Mutations in a two-helix minibinder against deoxyribose-phosphate aldolase

The target is deoxyribose-phosphate aldolase from Caldicellulosiruptor saccharolyticus. The site lies across several of its helices, where a patch of hydrophobic side chains is bordered by charged ones, most of them acidic.

The target sequence is: MTKKEIAKFIDHTFLKSNATHADIKKLCDEALKYSFASVCVNPYYVKVCKEYLKDSPVKVATVVGFPLGATSMKTKIFEAKEAFEDGADEIDMVINIGALLEGNVDYVYEEIKNIVDIARGYKNKIVKVIIETSELSDQQKIEACKIVMDAGADFVKTSTGFSKSGAKYEDILLMRKVVGDKIKIKASGGIRTYEDALEMIEAGASRIGTSSGVAIVSED

The binder has 64 residues and starts as: HQTEAEFEADIAAEAAELTRMYRARFRRKMKRRGGPPTDEERREHEATLQRALDSIRRAFELLA

Co-folded model of the target and the binder:
Amino acid sequence: MTKKEIAKFIDHTFLKSNATHADIKKLCDEALKYSFASVCVNPYYVKVCKEYLKDSPVKVATVVGFPLGATSMKTKIFEAKEAFEDGADEIDMVINIGALLEGNVDYVYEEIKNIVDIARGYKNKIVKVIIETSELSDQQKIEACKIVMDAGADFVKTSTGFSKSGAKYEDILLMRKVVGDKIKIKASGGIRTYEDALEMIEAGASRIGTSSGVAIVSED
Amino acid sequence: HQTEAEFEADIAAEAAELTRMYRARFRRKMKRRGGPPTDEERREHEATLQRALDSIRRAFELLA
């Protein structure tokens, strides 16, 4: 797989709290230069990214309930609506991890379903759902993937990148076994090299969330 | 319903691919560190690989 091919899998990410418009402009410039799938930014920057990228195929992704997943369902719904109104093409929402750990699967499903329903009121919007695999048992990973798939999301995603561990090859294999071809998989957290990205894609990831996109596609 | 033989063949195929990927990752890690693996590094690699193999089998069993 060539580096140009891997570039099409990359959500080029800058989610630091100290981001400035200069950082976001650089992120967008890099995404244009290397033809990344998207930029992934905090919601404050969605409008400016959308304007910057308006004449290109590069998508704008943002986050909902990020990184803890512990905001109310009503707040996450409002965040999702506002992100799409601001022009986001894609959102990466975090589940309520505590609710899943306590077995409140109906709450987790309802939260995702409401946000998916909002996305379907717009044209060509994508919902990715972060399950935070480092916090889950294998059985809980399976259950979360089923919930995400049943709620009609477009992707199930491994990690926020704010936990101590990120994507693992065996987690991608597990997730692929559960979701098959019905929804796609995004791998994120700790993906820094060409080999890291290639391994996740070979395991079944269709998107890679990384702040190291330039290094991944520039390394020889 | 797939047969028991087909189920075990599917697990074996995934296990073989996982083993190849983990061994390739270990070789790259040792090359970057420089020098041959220590006994401790070998044991850690094998324990990590075994945990991943157990996870894949568990996933197949839970989804069967």

In the starting model, binder helix 1 lays Leu18 and Met21 against target Tyr169, while its Arg25 and Arg28 pair with target Glu199. Helix 2 runs over the target's Ile142, Leu173, Leu174 and Val178, with polar contacts to target Asp138. Nothing here was measured in a lab: the structures are predicted, and each outcome reflects how the prediction rates the interface. Each step mutates the incumbent, meaning the best design so far, and is judged against it. Mutations always refer to the binder.

The first step changes leucine 63 to tryptophan, and it comes out behind in the prediction. Leu63, at the end of helix 2, rests against target Ile142, Lys177 and Val178. With tryptophan the binder cannot be placed reliably, so I can only infer that the ring is too large for this spot.

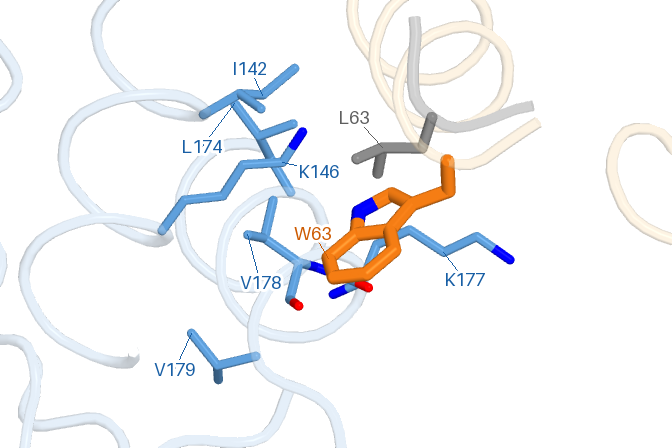
Leucine 63 to tryptophan, overlaid on the earlier pose near target Ile142, Lys177 and Val178, with the old side chain gray, the new one orange and target residues blue. Only one of the repeated predictions is pictured each time, with dashes for its possible hydrogen bonds; only those that persist from model to model count as bonds in the text.

Changing arginine 58 to glycine in helix 2 leaves the prediction level. The salt bridge to target Asp138 goes, but binder Ala59 now touches that aspartate and binder Asp10 pairs with target Lys177. These may offset the loss. A tie leaves the incumbent in place.

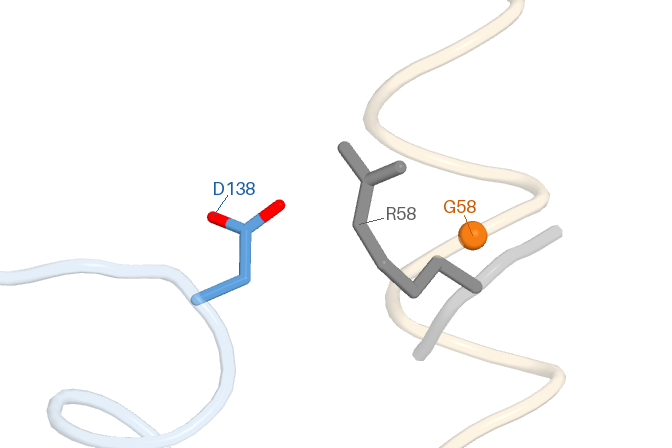
Arginine 58 to glycine, beside target Asp138.

Methionine 21 to histidine, together with leucine 63 to valine, comes out about even. His21 keeps target Tyr169 but loses Glu199, and Val63 keeps target Ile142 and Lys177 but loses Val178. The extra contacts from binder Asp10 and Ala59 appear again. A somewhat smaller aliphatic residue at 63 seems tolerable in this combination, though neither mutation is kept.

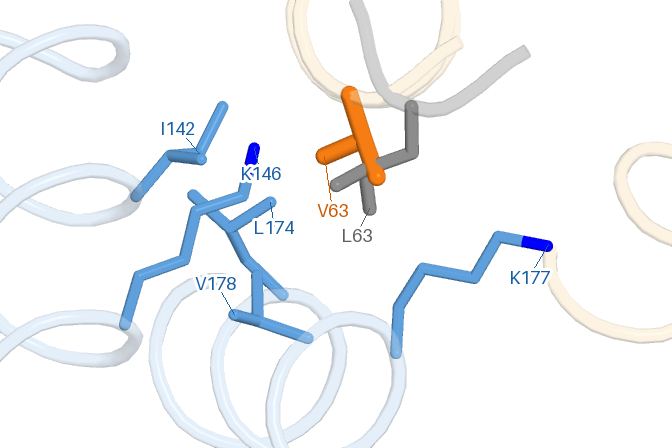
Leucine 63 to valine, near target Ile142, Lys177 and Val178.

Arginine 32 to lysine, in helix 1, makes no real difference and is set aside. The arginine only grazes target Glu195 in this pose, and lysine finds no lasting partner, so there is probably little to lose.

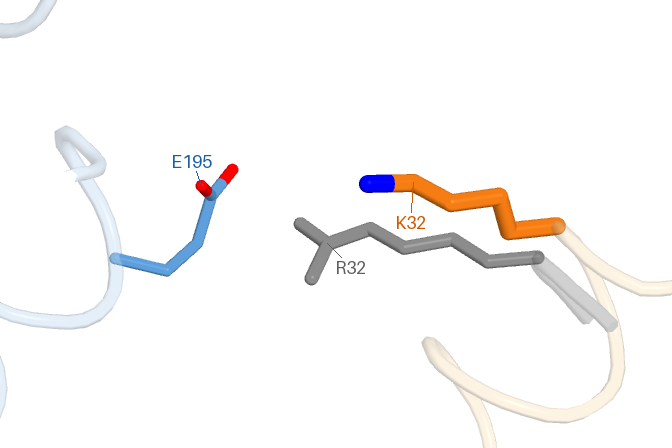
Arginine 32 to lysine, beside target Glu195.

With leucine 18 to valine, the design comes out ahead in the prediction. Leucine touches target Tyr169, whereas valine touches both Tyr169 and Leu173, and the binder shifts. Binder Tyr22 trades its hydrogen bond to target Glu170 for packing against Tyr169, while binder Met21 leaves target Tyr169 and Glu199. My reading is that the shorter side chain lets helix 1 settle better on the hydrophobic patch. This becomes the incumbent.

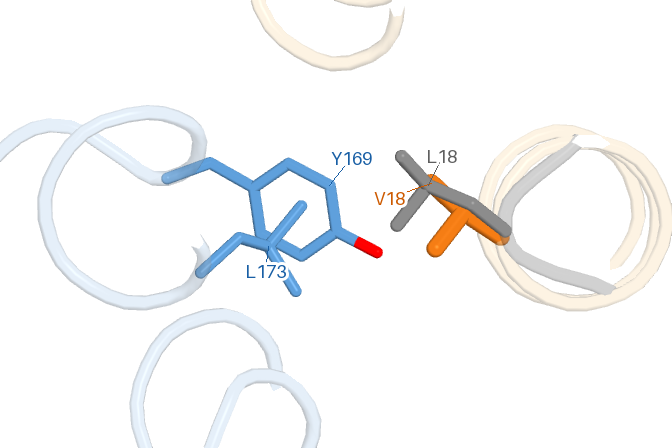
Leucine 18 to valine near target Tyr169 and Leu173, with the old binder overlaid on the new pose.

Phenylalanine 60 to tyrosine, in helix 2, ties with the new incumbent. Both rings lie against target Lys177, and the tyrosine adds a hydrogen bond to it. Such a bond may be worth little where water competes for the same groups. Phe60 stays.

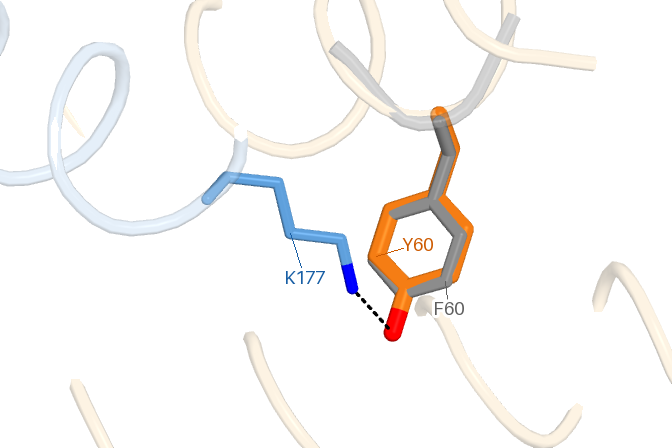
Phenylalanine 60 to tyrosine, against target Lys177.

The next step pairs arginine 25 to tyrosine with arginine 51 to tyrosine, one in each helix, and falls behind. Arg25 now has a salt bridge to target Glu202, and Arg51 one to target Glu170. Tyr25 instead lies against target Tyr169 and Glu199, and Tyr51 hydrogen bonds to target Asp138. Even with a new bridge from binder Glu14 to target Arg176, the rings apparently fail to replace the charges, though I cannot apportion the loss.

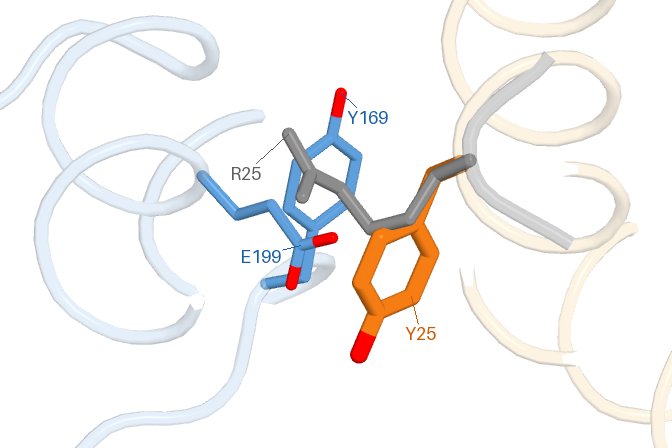
Arginine 25 to tyrosine near target Tyr169 and Glu199, with the old binder overlaid on the new pose.

Serine 55 to glutamate comes out behind in the prediction. The serine, on helix 2, just brushes target Asp138, Glu170 and Leu174. Glutamate presses against Asp138, putting like charges together. Repulsion, added bulk or both could be the cost, and the bridge from binder Glu14 to target Arg176 again appears without rescuing the design.

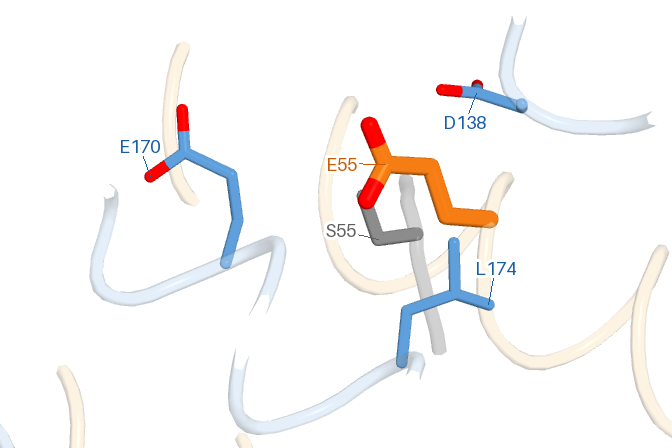
Serine 55 to glutamate, among target Asp138, Glu170 and Leu174.

Arginine 32 to valine with serine 55 to tyrosine lands far behind. In the incumbent, Arg32 forms a salt bridge with target Glu195, which valine cannot make, and tyrosine puts a large ring where serine already brushes the target. Either could matter, but the variant's placement is too uncertain to read contacts from.

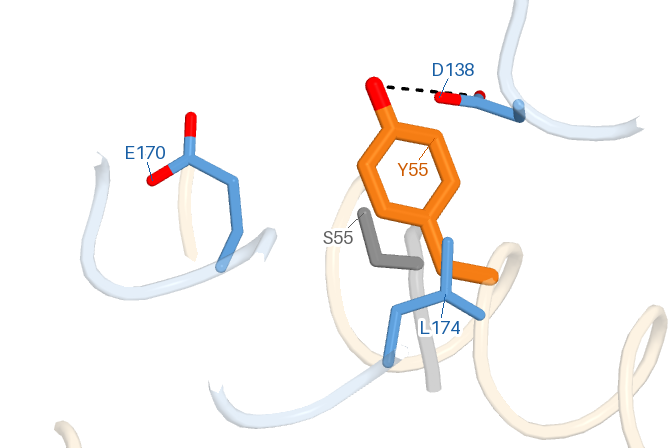
Serine 55 to tyrosine, with target Asp138, Glu170 and Leu174.

Taking leucine 63 to alanine puts the design behind. The leucine's packing against target Lys177 and Val178 gives way to a glancing contact with Lys146, although binder Leu62 gains a backbone hydrogen bond to that lysine. Along with the tryptophan and valine results, this suggests that position 63 suits a medium-sized hydrophobic residue.

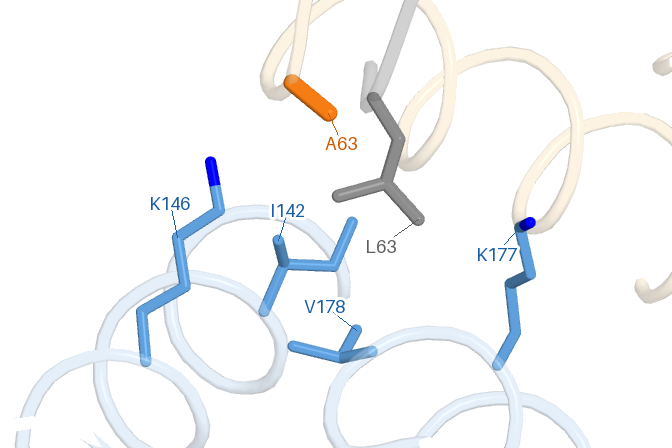
Leucine 63 to alanine, near target Lys146, Lys177 and Val178.

Arginine 25 to asparagine and lysine 29 to asparagine, both in helix 1, together trail the incumbent. Asn25 loses the bridge to target Glu202 and only skims Leu198, Glu199 and Glu202. Asn29 touches target Glu195 as the lysine does, and binder Arg32 picks up target Tyr194. Short neutral amides probably lack the reach and charge for this acidic edge.

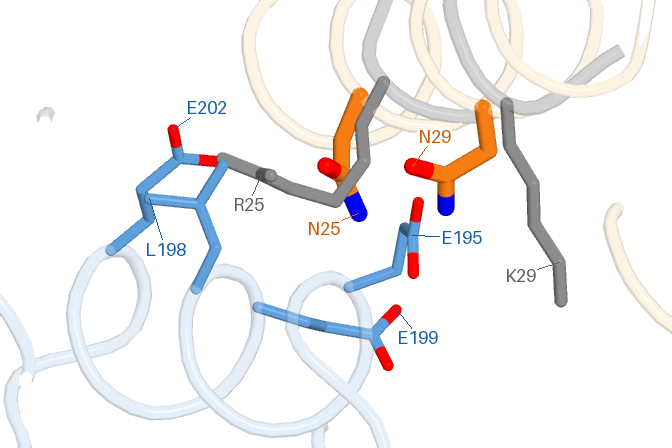
Arginine 25 and lysine 29 to asparagine, near target Glu195, Leu198, Glu199 and Glu202.

Methionine 21 to arginine with arginine 25 to lysine comes out behind. Met21 simply touches target Glu202, whereas Arg21 forms a salt bridge with it and lies against Tyr169 and Glu199. Lys25 bridges to target Glu199 in place of Glu202. The binder moves, recovering several starting contacts, including the hydrogen bond from its Tyr22 to target Glu170. All this looks reasonable, and the contacts do not explain the result.

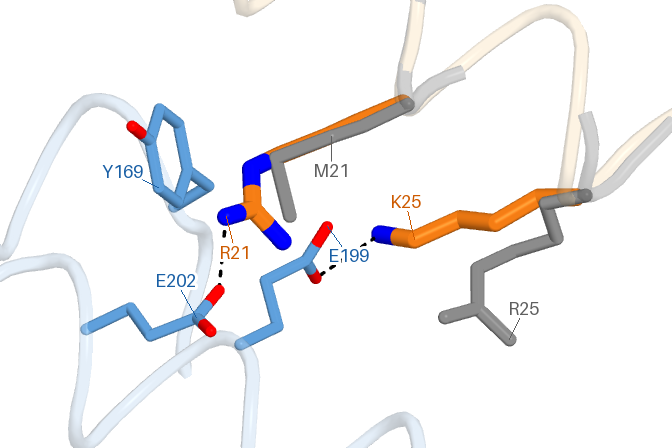
Methionine 21 to arginine and arginine 25 to lysine near target Tyr169, Glu199 and Glu202, with the old binder overlaid on the new pose.

Lysine 29 to arginine with serine 55 to alanine moves ahead in the prediction. Where Lys29 rests on target Glu195, Arg29 makes a salt bridge to Glu199. Ala55 turns the serine's marginal contacts into packing against target Asp138 and Leu174, and binder Arg58 reaches target Ile142. Better charge pairing and a snug methyl group are both plausible causes, and this step cannot separate them. Both mutations enter the incumbent.

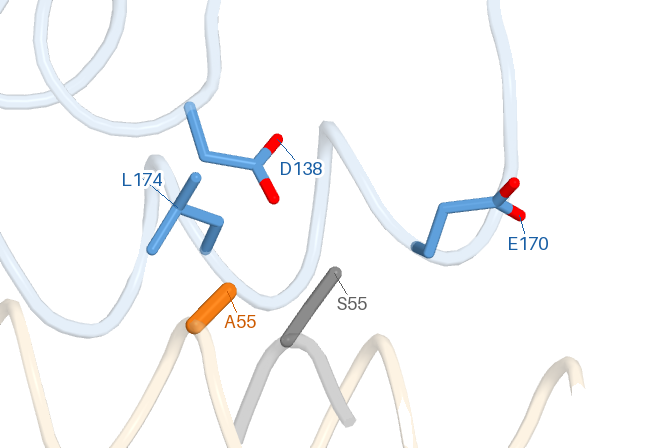
Serine 55 to alanine, among target Asp138, Glu170 and Leu174.

Combining methionine 21 to leucine with arginine 25 to isoleucine leaves the design far behind. Position 21 switches from target Leu173 to Tyr169. Ile25 keeps the arginine's packing against target Tyr169 and Glu199 but cannot form its salt bridge to Glu199, and binder Arg58 loses target Ile142. I suspect the missing arginine, although the leucine may share the blame.

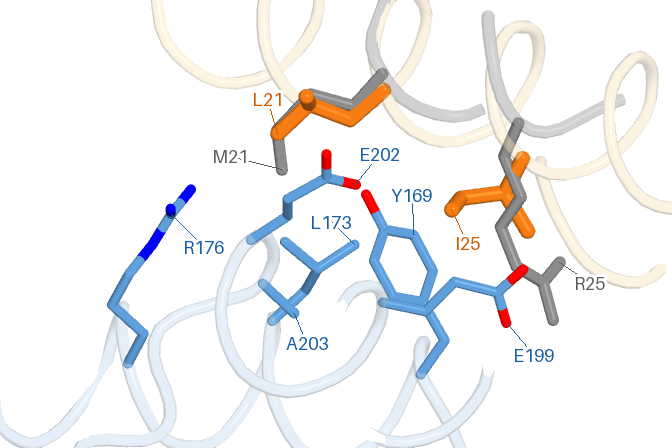
Methionine 21 to leucine and arginine 25 to isoleucine, near target Tyr169, Leu173 and Glu199.

Alanine 55 to isoleucine comes out behind. Isoleucine touches the same target residues, Asp138 and Leu174, but its neighbours suffer: binder Ile56 loses target Lys177, and binder Arg58 and Ala59 lose target Ile142. The bulkier side chain seems to prop helix 2 off the surface, which points to size as a constraint even without charge.

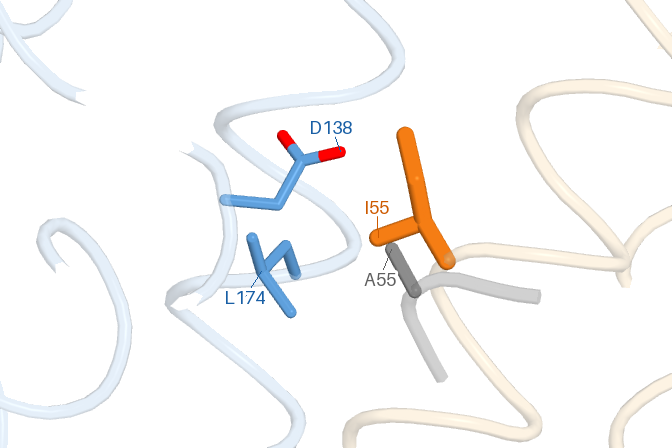
Alanine 55 to isoleucine, against target Asp138 and Leu174.

Glutamate 14 to glutamine with alanine 55 to lysine falls far behind in the prediction. Position 14, in helix 1, gives up only faint contacts with target Arg176 and Lys177. Lys55 gains a salt bridge to target Asp138 and touches Glu170, but it leaves Leu174 and approaches the positive charge of target Lys141. Binder Arg58 again loses target Ile142. Given the other large residues tried at 55, the lysine is the likelier cause, though it is not tested alone.

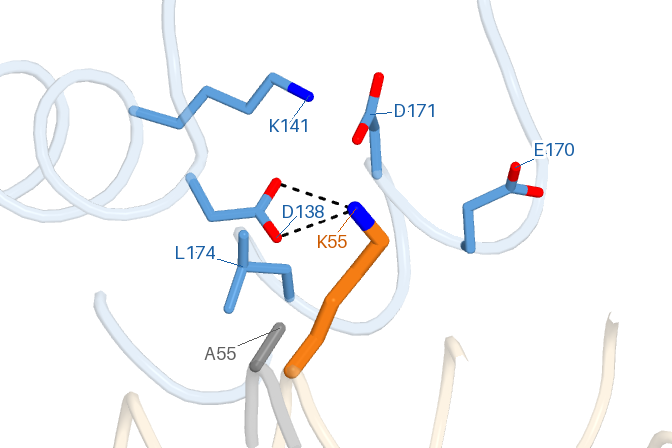
Alanine 55 to lysine, among target Asp138, Lys141, Glu170 and Leu174.

Changing tyrosine 22 to methionine, in helix 1, brings the design out far ahead. Methionine keeps the contacts with target Tyr169 and Leu173 and adds Glu170. Binder Thr48 also meets that glutamate, and binder Arg29 gains a salt bridge to target Asp196. A flexible, unbranched chain probably fits here better than the rigid ring, letting both helices engage. Met22 joins the incumbent.

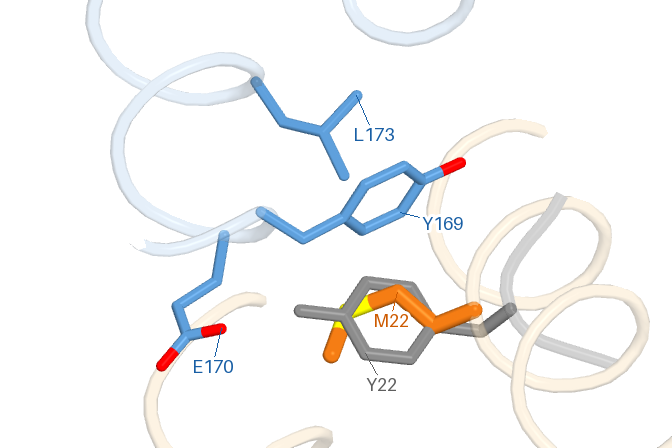
Tyrosine 22 to methionine, against target Tyr169, Glu170 and Leu173.

Methionine 22 to leucine with glutamate 41 to glutamine comes out behind. Leu22 holds target Tyr169 and Leu173 but loses Glu170, and a new bridge from binder Arg58 to target Asp138 does not make up the difference. Position 41, in helix 2, has no consistent target contact in either form, so I lean toward leucine's shorter, branched shape as the cause.

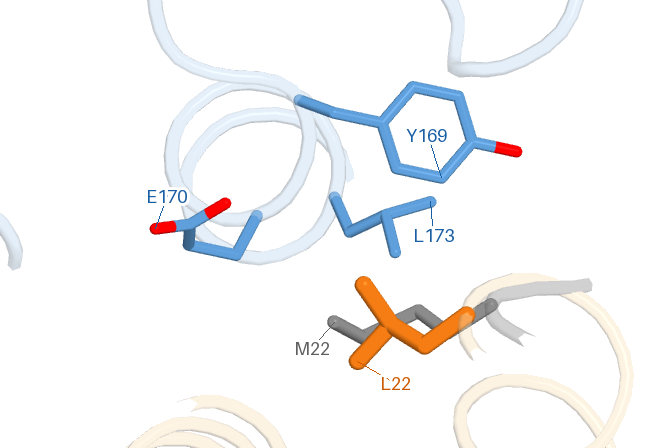
Methionine 22 to leucine, with target Tyr169, Glu170 and Leu173.

The best design of the series therefore carries leucine 18 to valine, tyrosine 22 to methionine, lysine 29 to arginine and serine 55 to alanine. It comes out far ahead of the start, with a confidently predicted interface.

Its sequence is: HQTEAEFEADIAAEAAEVTRMMRARFRRRMKRRGGPPTDEERREHEATLQRALDAIRRAFELLA

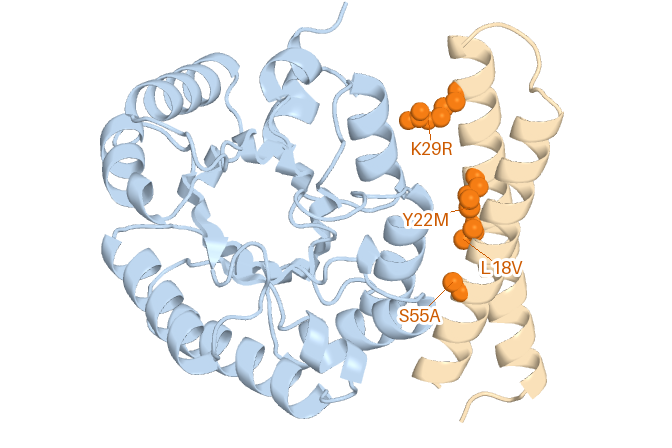
The final complex, with the target pale blue, the binder pale orange and the side chains that differ from the start as orange spheres.

On helix 1, the predictions favor flexible hydrophobic side chains, Met21 and especially Met22, over target Tyr169 and Leu173. They prefer valine to leucine at 18, although Val18 is not among the final model's main contacts. Further along, they favor arginines facing the acidic edge: binder Arg25 pairs with target Glu199, Arg28 with Glu202, Arg29 with Asp196 and Glu199, and Arg32 with Glu195. Every replacement of Arg25 comes out behind, though always alongside another mutation.

On helix 2, the predictions favor a small residue at 55, with alanine against target Asp138 and Leu174. Binder Ile56, Ala59, Phe60, Leu62 and Leu63 supply a hydrophobic face for target Ile142, Leu174, Lys177 and Val178, with further packing from binder Thr48 and Arg58. They disfavor bulk at 55, whatever its charge, and either a very large or a very small residue at 63. An extra hydrogen bond or salt bridge is not enough by itself, and the modelled interface fares best when the side chains let both helices lie close against the target.